# Fitting a minibinder to a PIN domain surface

The surface this minibinder covers, on a PIN domain-containing protein from Rhodobacterales, combines hydrophobic side chains with acidic ones. Helical segments present leucine and isoleucine near aspartate and glutamate, while loops add an arginine, a proline and backbone groups available for hydrogen bonding.

Target sequence: MKEPLMPYDETTQPEPPVYIVLDSNILIAEDLCGALQAVGPCRVLNVPHPDELIRVLDGEARISAAFLEMRYDQVVEAALDRALARRGARIVLTMGEDDEIKVAKQGWAMLVRPFTDDMVRGVLPPLVKGA

Starting binder, 86 residues: SDEARVEKLLERIGRWLLEQAREVARNGGKPRPLDIDFEVELEDGEIFPLEFRWPGRQPFTEALAELTFAWVKRLFARYLERKAQR

The two are predicted to dock like this:
Amino acid sequence: MKEPLMPYDETTQPEPPVYIVLDSNILIAEDLCGALQAVGPCRVLNVPHPDELIRVLDGEARISAAFLEMRYDQVVEAALDRALARRGARIVLTMGEDDEIKVAKQGWAMLVRPFTDDMVRGVLPPLVKGA
Amino acid sequence: SDEARVEKLLERIGRWLLEQAREVARNGGKPRPLDIDFEVELEDGEIFPLEFRWPGRQPFTEALAELTFAWVKRLFARYLERKAQR
């Protein structure tokens, strides 16, 4: 039996989505963080370097999406694909458009620059609520 | 002012983007990557780089130049807004 669609189920408090933004350009990182925050309540973890990402992930059980300024091979070589998958994250690459076939095979997404708020919303996983 | 410096840079970026699109059109519309690499020095001496790569999967058209310019304008507007808040 499905639960009601009404959002008044007080015994269930979904945790706000957690997003990772890995981008070395502060203007782009802040723009992406702003776009994510405009979608709804969330926590956005801005990580400027891949070296720090594994440490940041140690503190998070679930990640809804990770926006990575990395090429496909860099993500795999750093084992970030496995680390993020264990946390349920949708991987979104913001560079490496030449990797389109590999990205599609993995079920990852790409966010091609220049991007808009609508494009950011379009790559996010659906919100999992009682609807 | 920081706003004046950014506006001056944006005028240069806009002209440069349009020139790139026109050059692609003159070269038969063939796609190629472009490196976008600008910076502005603000009044306090802070240097803000704008660096990213257009990958060139499709030709860099004037329509794409307009979209890119609108995006760059938003990046700087958001930054200046945050800086003005302390």

All structures and outcomes here are computed predictions, and none has been tested by experiment. Each round makes one or more mutations in the parent sequence, meaning the best design so far, and is judged against it.

## Charged side chains around the interface

Q: How does E51S affect the binder compared with the parent sequence?

A: It probably matches the parent. On the binder's second strand, E51 only grazes target N25 and I28, and serine stays just within reach of N25. The glutamate side chain seems to have little to lose. The parent is kept, as it is after any tie.

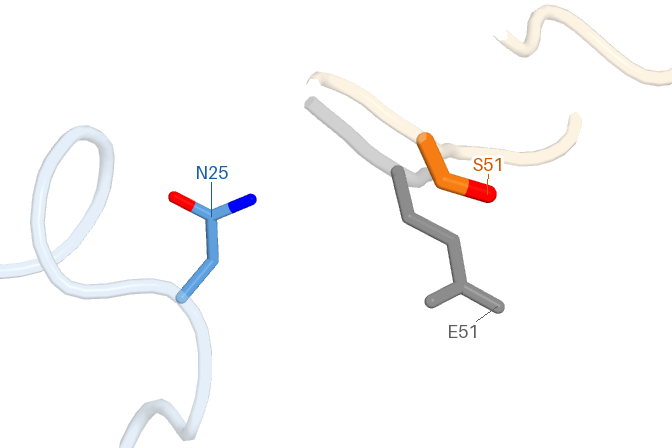
E51S beside target N25, with the old side chain gray, the new one orange and target residues blue. The close-ups each come from a single predicted structure, whose polar contacts are dashed; the text counts only contacts that most of the models share.

Q: Is R78E likely to hurt the interaction with the target?

A: No, the predicted interaction stays about the same. On the binder's second helix, R78 rests against target D31 and G34, forming a salt bridge with D31 and a hydrogen bond to its backbone. Glutamate still touches D31 but brings like charges together, and binder R74 loses its hydrogen bond to the target F115 backbone. These contacts do not explain the tie.

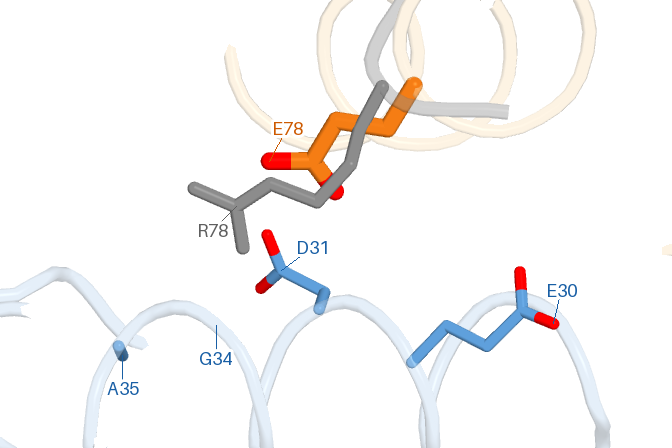
R78E with target E30, D31, G34 and A35.

Q: Is the R57N variant a stronger or weaker binder than the parent sequence?

A: Neither, as it is predicted to be about on par. From a binder loop, R57 lies against target E97, hydrogen bonds to its backbone and forms salt bridges with target D98 and E100. Asparagine merely brushes E97. Salt bridges may earn little here, perhaps because water competes for the charges.

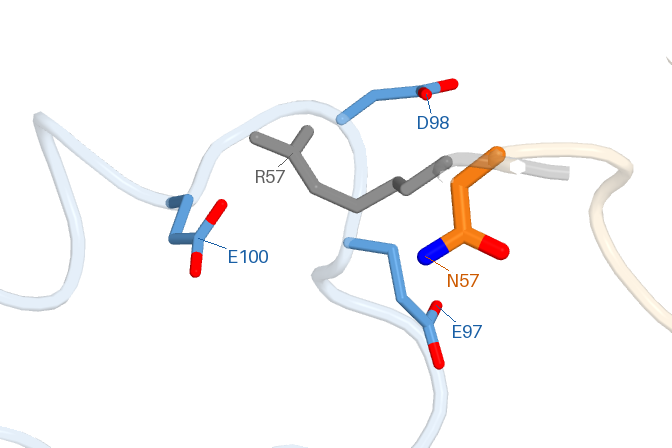
R57N with target E97, D98 and E100.

## The face of the second helix

Q: If you try T68V and L75Y together, what outcome do you anticipate?

A: A large decline in predicted binding. Binder T68 only skims target P114, whereas L75 nestles against target L27, I28 and D31. The variant cannot be placed reliably on the target, so its contacts are unknown. Tyrosine may be too bulky for the leucine's space, but neither mutation is tested alone.

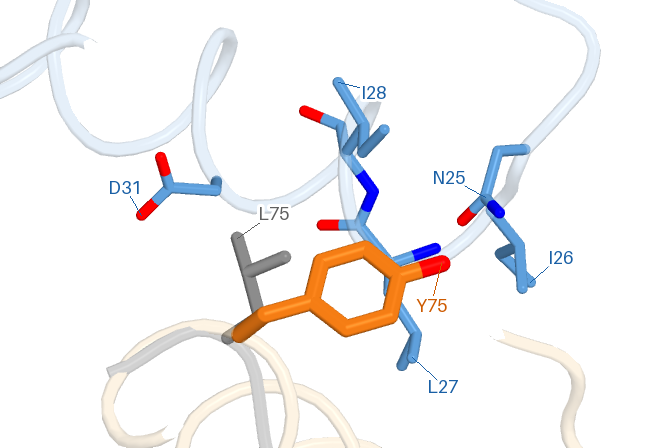
L75Y laid onto the parent's pose, with target N25, I26, L27, I28 and D31.

Q: What impact do R74L and R78E together have on binding strength?

A: Predicted strength decreases sharply. Binder R74 forms salt bridges with target D31 and D117 and hydrogen bonds to the F115 backbone, while binder R78 also engages D31. No dependable complex emerges for the variant. Since R78E alone is tolerated, the damage appears to come from R74L or from the combination, which leaves target D31 facing a hydrophobic side chain and another acid.

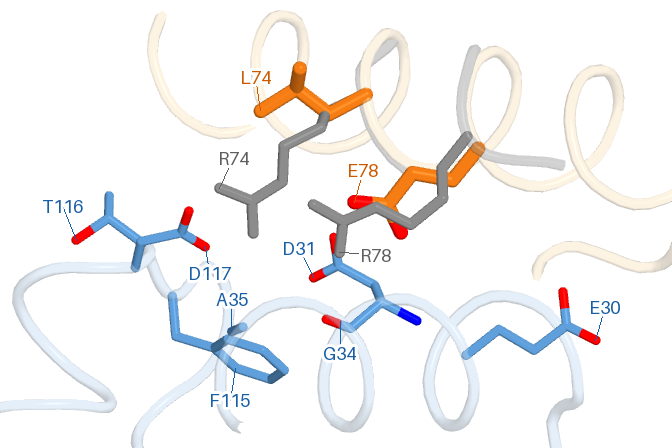
R74L and R78E laid onto the parent's pose, with target residues including D31, F115 and D117.

Q: How does a binder carrying W71I and R74N compare with the parent sequence?

A: It probably underperforms by a wide margin. Binder W71 lies against target I28, R113, P114 and F115, hydrogen bonding to D31 and the F115 backbone. Isoleucine has neither the broad ring nor its hydrogen bond donor, and asparagine cannot reproduce the salt bridges of R74. The variant's position on the target is uncertain, and this round cannot divide the blame.

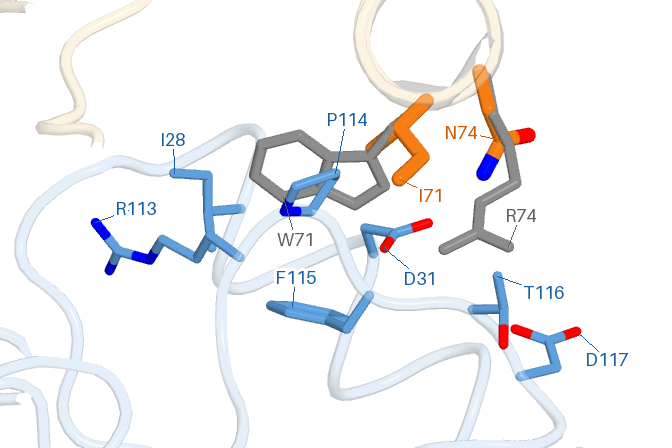
W71I and R74N laid onto the parent's pose, with target residues including I28, D31, P114 and D117.

## Across loop, strand and helix

Q: Could you say whether R57I is likely to hurt the interaction?

A: It probably leaves the interaction unchanged. Isoleucine keeps the binder loop in contact with target E97, but gives up the hydrogen bond to that residue's backbone and the salt bridges to D98 and E100. As with asparagine, the positive charge looks dispensable.

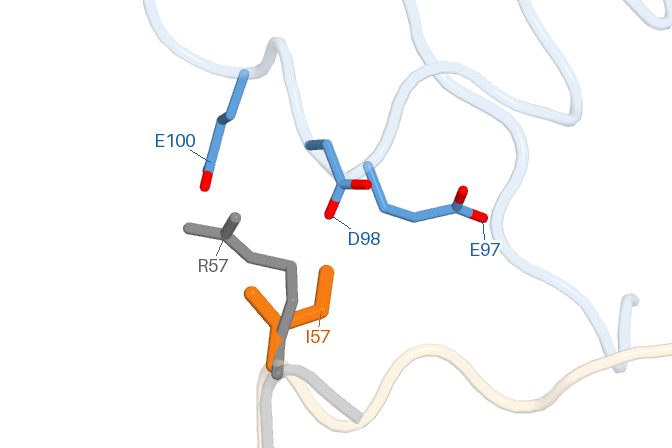
R57I with target E97, D98 and E100.

Q: Does P49N make a stronger or weaker binder than the parent sequence?

A: Neither, with computed binding about level. On the binder's second strand, P49 sits at the fringe of target N25 and L27, and asparagine retains only a faint contact with L27. Neither side chain appears to contribute much.

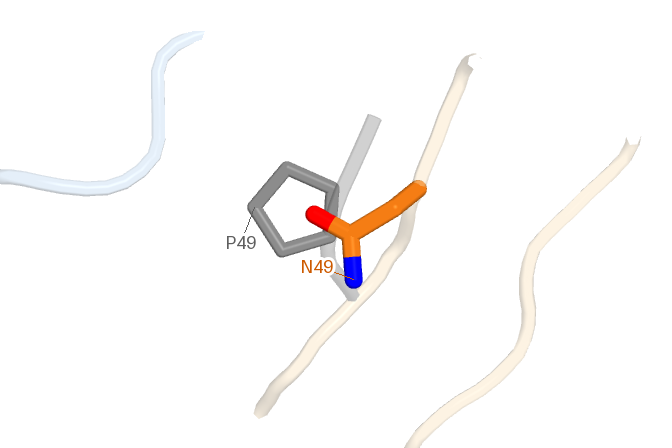
P49N, with no target residue close enough to be drawn.

Q: What would you anticipate from W71I on its own?

A: A steep decline in predicted binding. The mutation removes the binder ring that spans target I28 and the stretch from R113 to F115, along with its capacity to hydrogen bond, and no convincing bound arrangement remains. This mutation is therefore damaging even without R74N. Hydrophobicity alone seems insufficient where tryptophan offers a large, flat surface with a polar edge.

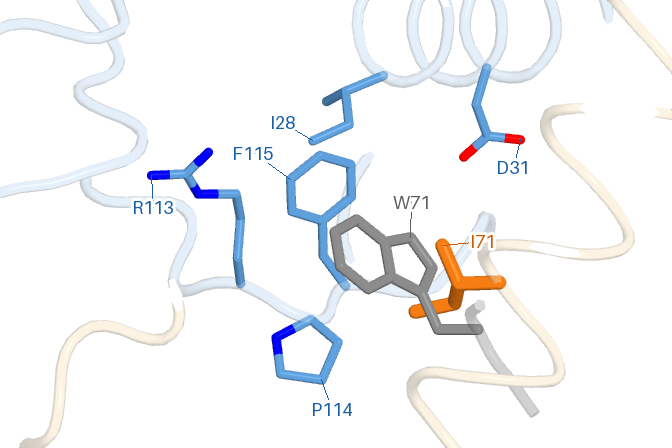
W71I with target I28, D31, R113, P114 and F115.

Q: What is the impact of R57G on binding strength?

A: Modelled strength is essentially unaffected. Glycine gives up the arginine's interactions with target E97, D98 and E100 and makes no lasting contact of its own. With polar, hydrophobic and absent side chains all tolerated, binder position 57 seems to matter less than its contacts suggest.

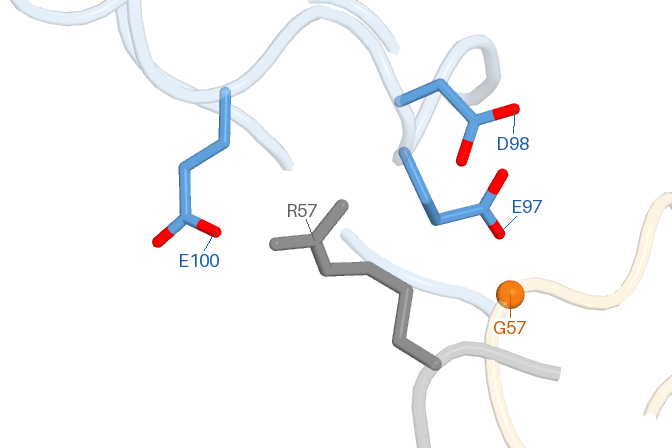
R57G with target E97, D98 and E100.

## The second strand and the helix alongside

Q: How do W54Q and R74Q together affect the binder compared with the parent sequence?

A: The variant probably outperforms the parent, and both mutations are carried forward. At binder position 54, glutamine grazes target R113 and P114 much as tryptophan does. Binder Q74 hydrogen bonds to target D31, replacing the arginine's salt bridges and its bond to the F115 backbone, and binder R82 gains a hydrogen bond to target Q37. Neither mutation can be credited alone, but position 74 evidently can do without a charge in this setting.

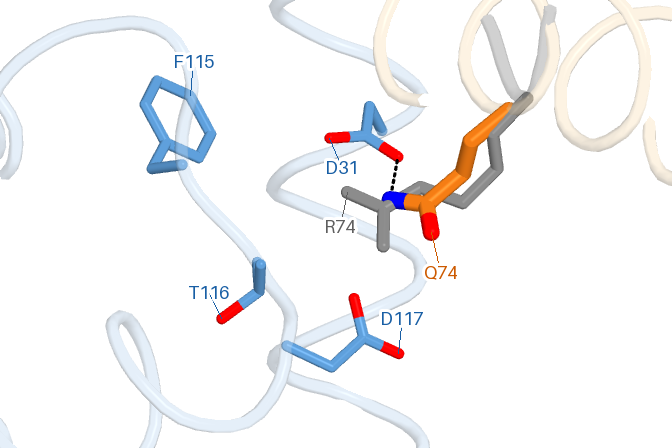
R74Q with target D31, F115, T116 and D117.

Q: Would Q54I be likely to hurt the interaction?

A: No, it is predicted to help, and it joins the parent sequence. Where glutamine hardly reaches target R113 and P114, isoleucine settles against them, and binder P55 and R57 gain contact with target V112. A branched hydrophobic residue favors strand geometry and plausibly suits the proline ring and the hydrocarbon portion of the arginine.

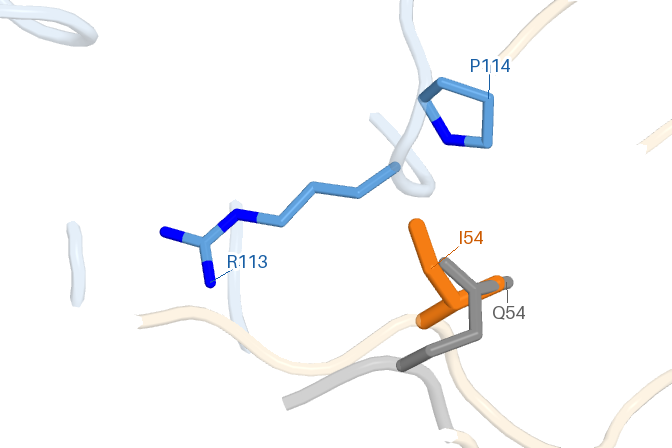
Q54I with target R113 and P114.

Q: Is the F52T variant stronger or weaker than the parent sequence?

A: Stronger, by prediction, so T52 is kept. In the parent, binder F52 presses against target I28 and R113, which threonine only skims. Binder Y79 gains contact with target E30, while binder R82 stops packing against E30 and binder W71 loses its hydrogen bond to target D31. The contacts do not readily explain the gain, though a smaller residue suited to strands may let the surfaces settle together.

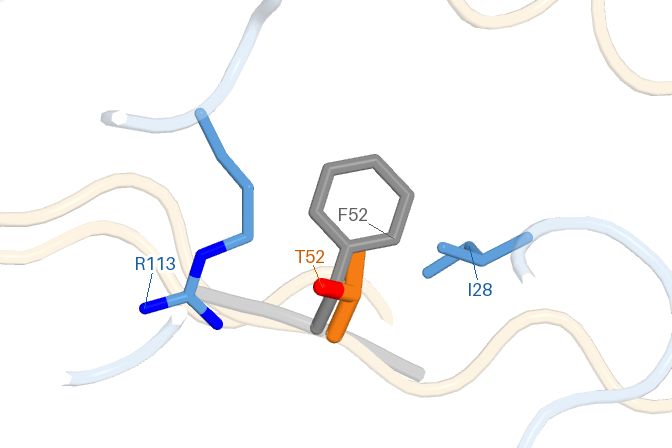
F52T with target I28 and R113.

Q: If you try F76R with R78M, what outcome do you expect?

A: A large predicted decline. Binder F76 covers target L27, and binder R78 now forms salt bridges with target D31 and D117. The variant has no trustworthy placement. Putting a charge beside leucine while removing one beside the aspartates may mismatch both patches. The earlier tolerance of R78E casts suspicion on F76R, but that comparison involves a different parent and substitution.

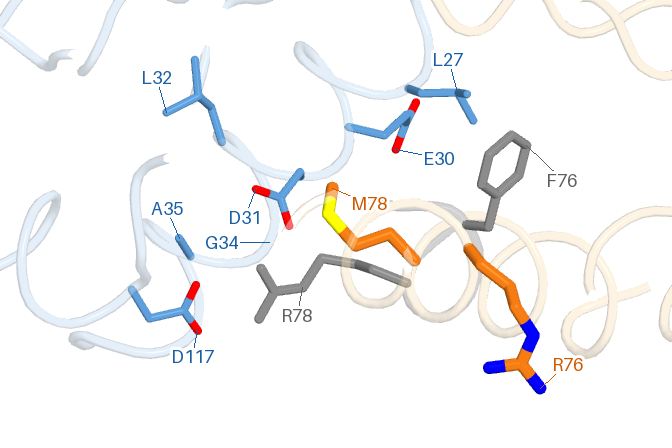
F76R and R78M laid onto the parent's pose, with target residues including L27, D31 and D117.

Q: What does F48V do to binding strength?

A: Predicted strength increases, and V48 enters the parent sequence. Binder F48 leans on target I26, whereas valine meets target L27. Binder R82 also comes to rest against target E30 and C33. A compact hydrophobic residue may fit this part of the strand better and allow the helix to sit more snugly.

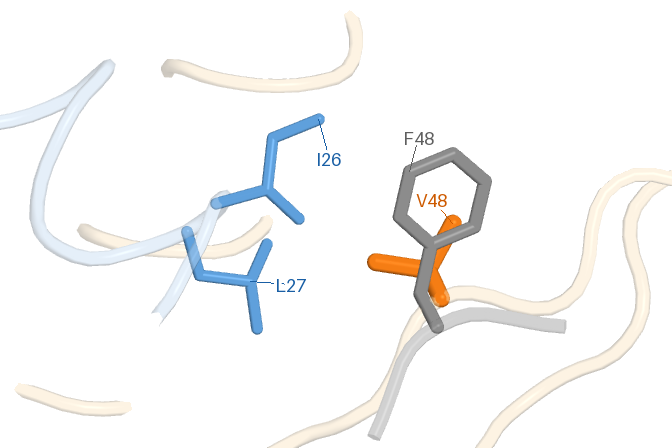
F48V with target I26 and L27.

## Beside the target's arginine and proline

Q: How does L67R compare with the parent sequence?

A: It probably matches the parent and is not retained. At this position on the binder's second helix, leucine and arginine alike make only glancing contact with target P114, which may be why such different chemistry matters so little.

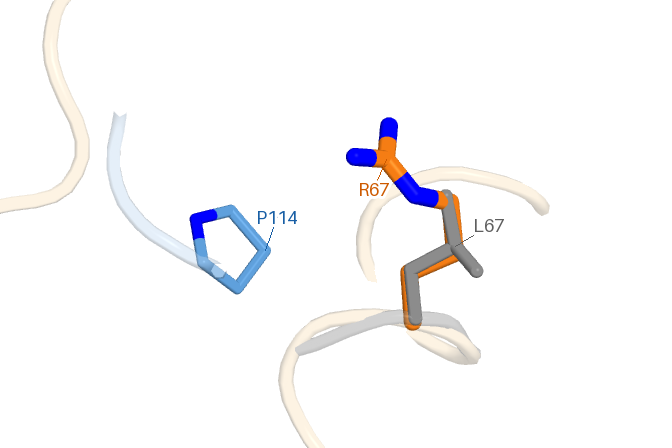
L67R with target P114.

Q: Could you tell whether R53Q is likely to hurt the interaction?

A: The predicted interaction stays about the same, so the parent stands. Glutamine removes the binder's positive charge near target R71 and preserves the backbone hydrogen bond to target R113, while binder T52 gains a hydrogen bond to R113. These apparent benefits bring no clear advantage, suggesting that position 53 contributes mainly through its backbone.

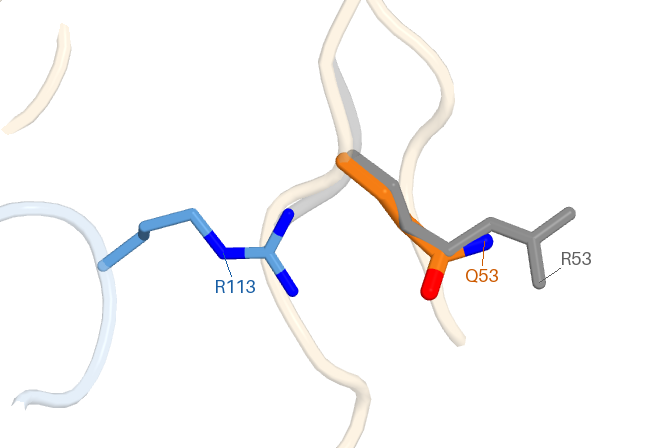
R53Q with target R113.

## The whole interface

The best design carries F48V, F52T, W54I (by way of glutamine) and R74Q, and is predicted to bind far better than the start.

Final sequence: SDEARVEKLLERIGRWLLEQAREVARNGGKPRPLDIDFEVELEDGEIVPLETRIPGRQPFTEALAELTFAWVKQLFARYLERKAQR

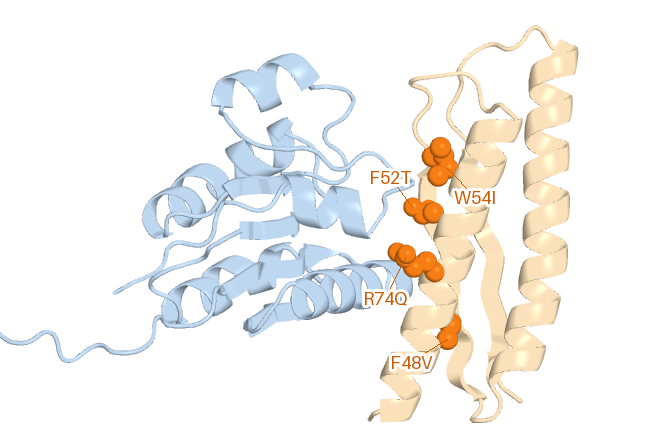
The final complex, with the target pale blue, the binder pale orange and side chains that differ from the start as orange spheres.

The predictions favor a binder helix with tryptophan at 71, spanning target I28 and R113 to F115. They also support keeping binder L75 and F76 over target L27, although that evidence comes from paired mutations. Facing target D31 and D117, the favored design has polar partners in binder Q74 and R78.

On the binder strand, the predictions prefer compact, branched residues to the starting aromatics: valine at 48 against target L27, threonine at 52, and isoleucine at 54 against target R113 and P114. Binder positions 49, 51, 53, 57 and 67 tolerate the substitutions tried.

The changes to avoid, by prediction, lie on the binder helix: exchanging W71 for isoleucine, stripping hydrogen bond donors from 74 and 78 together and, less certainly, introducing bulk at 75 or charge at 76.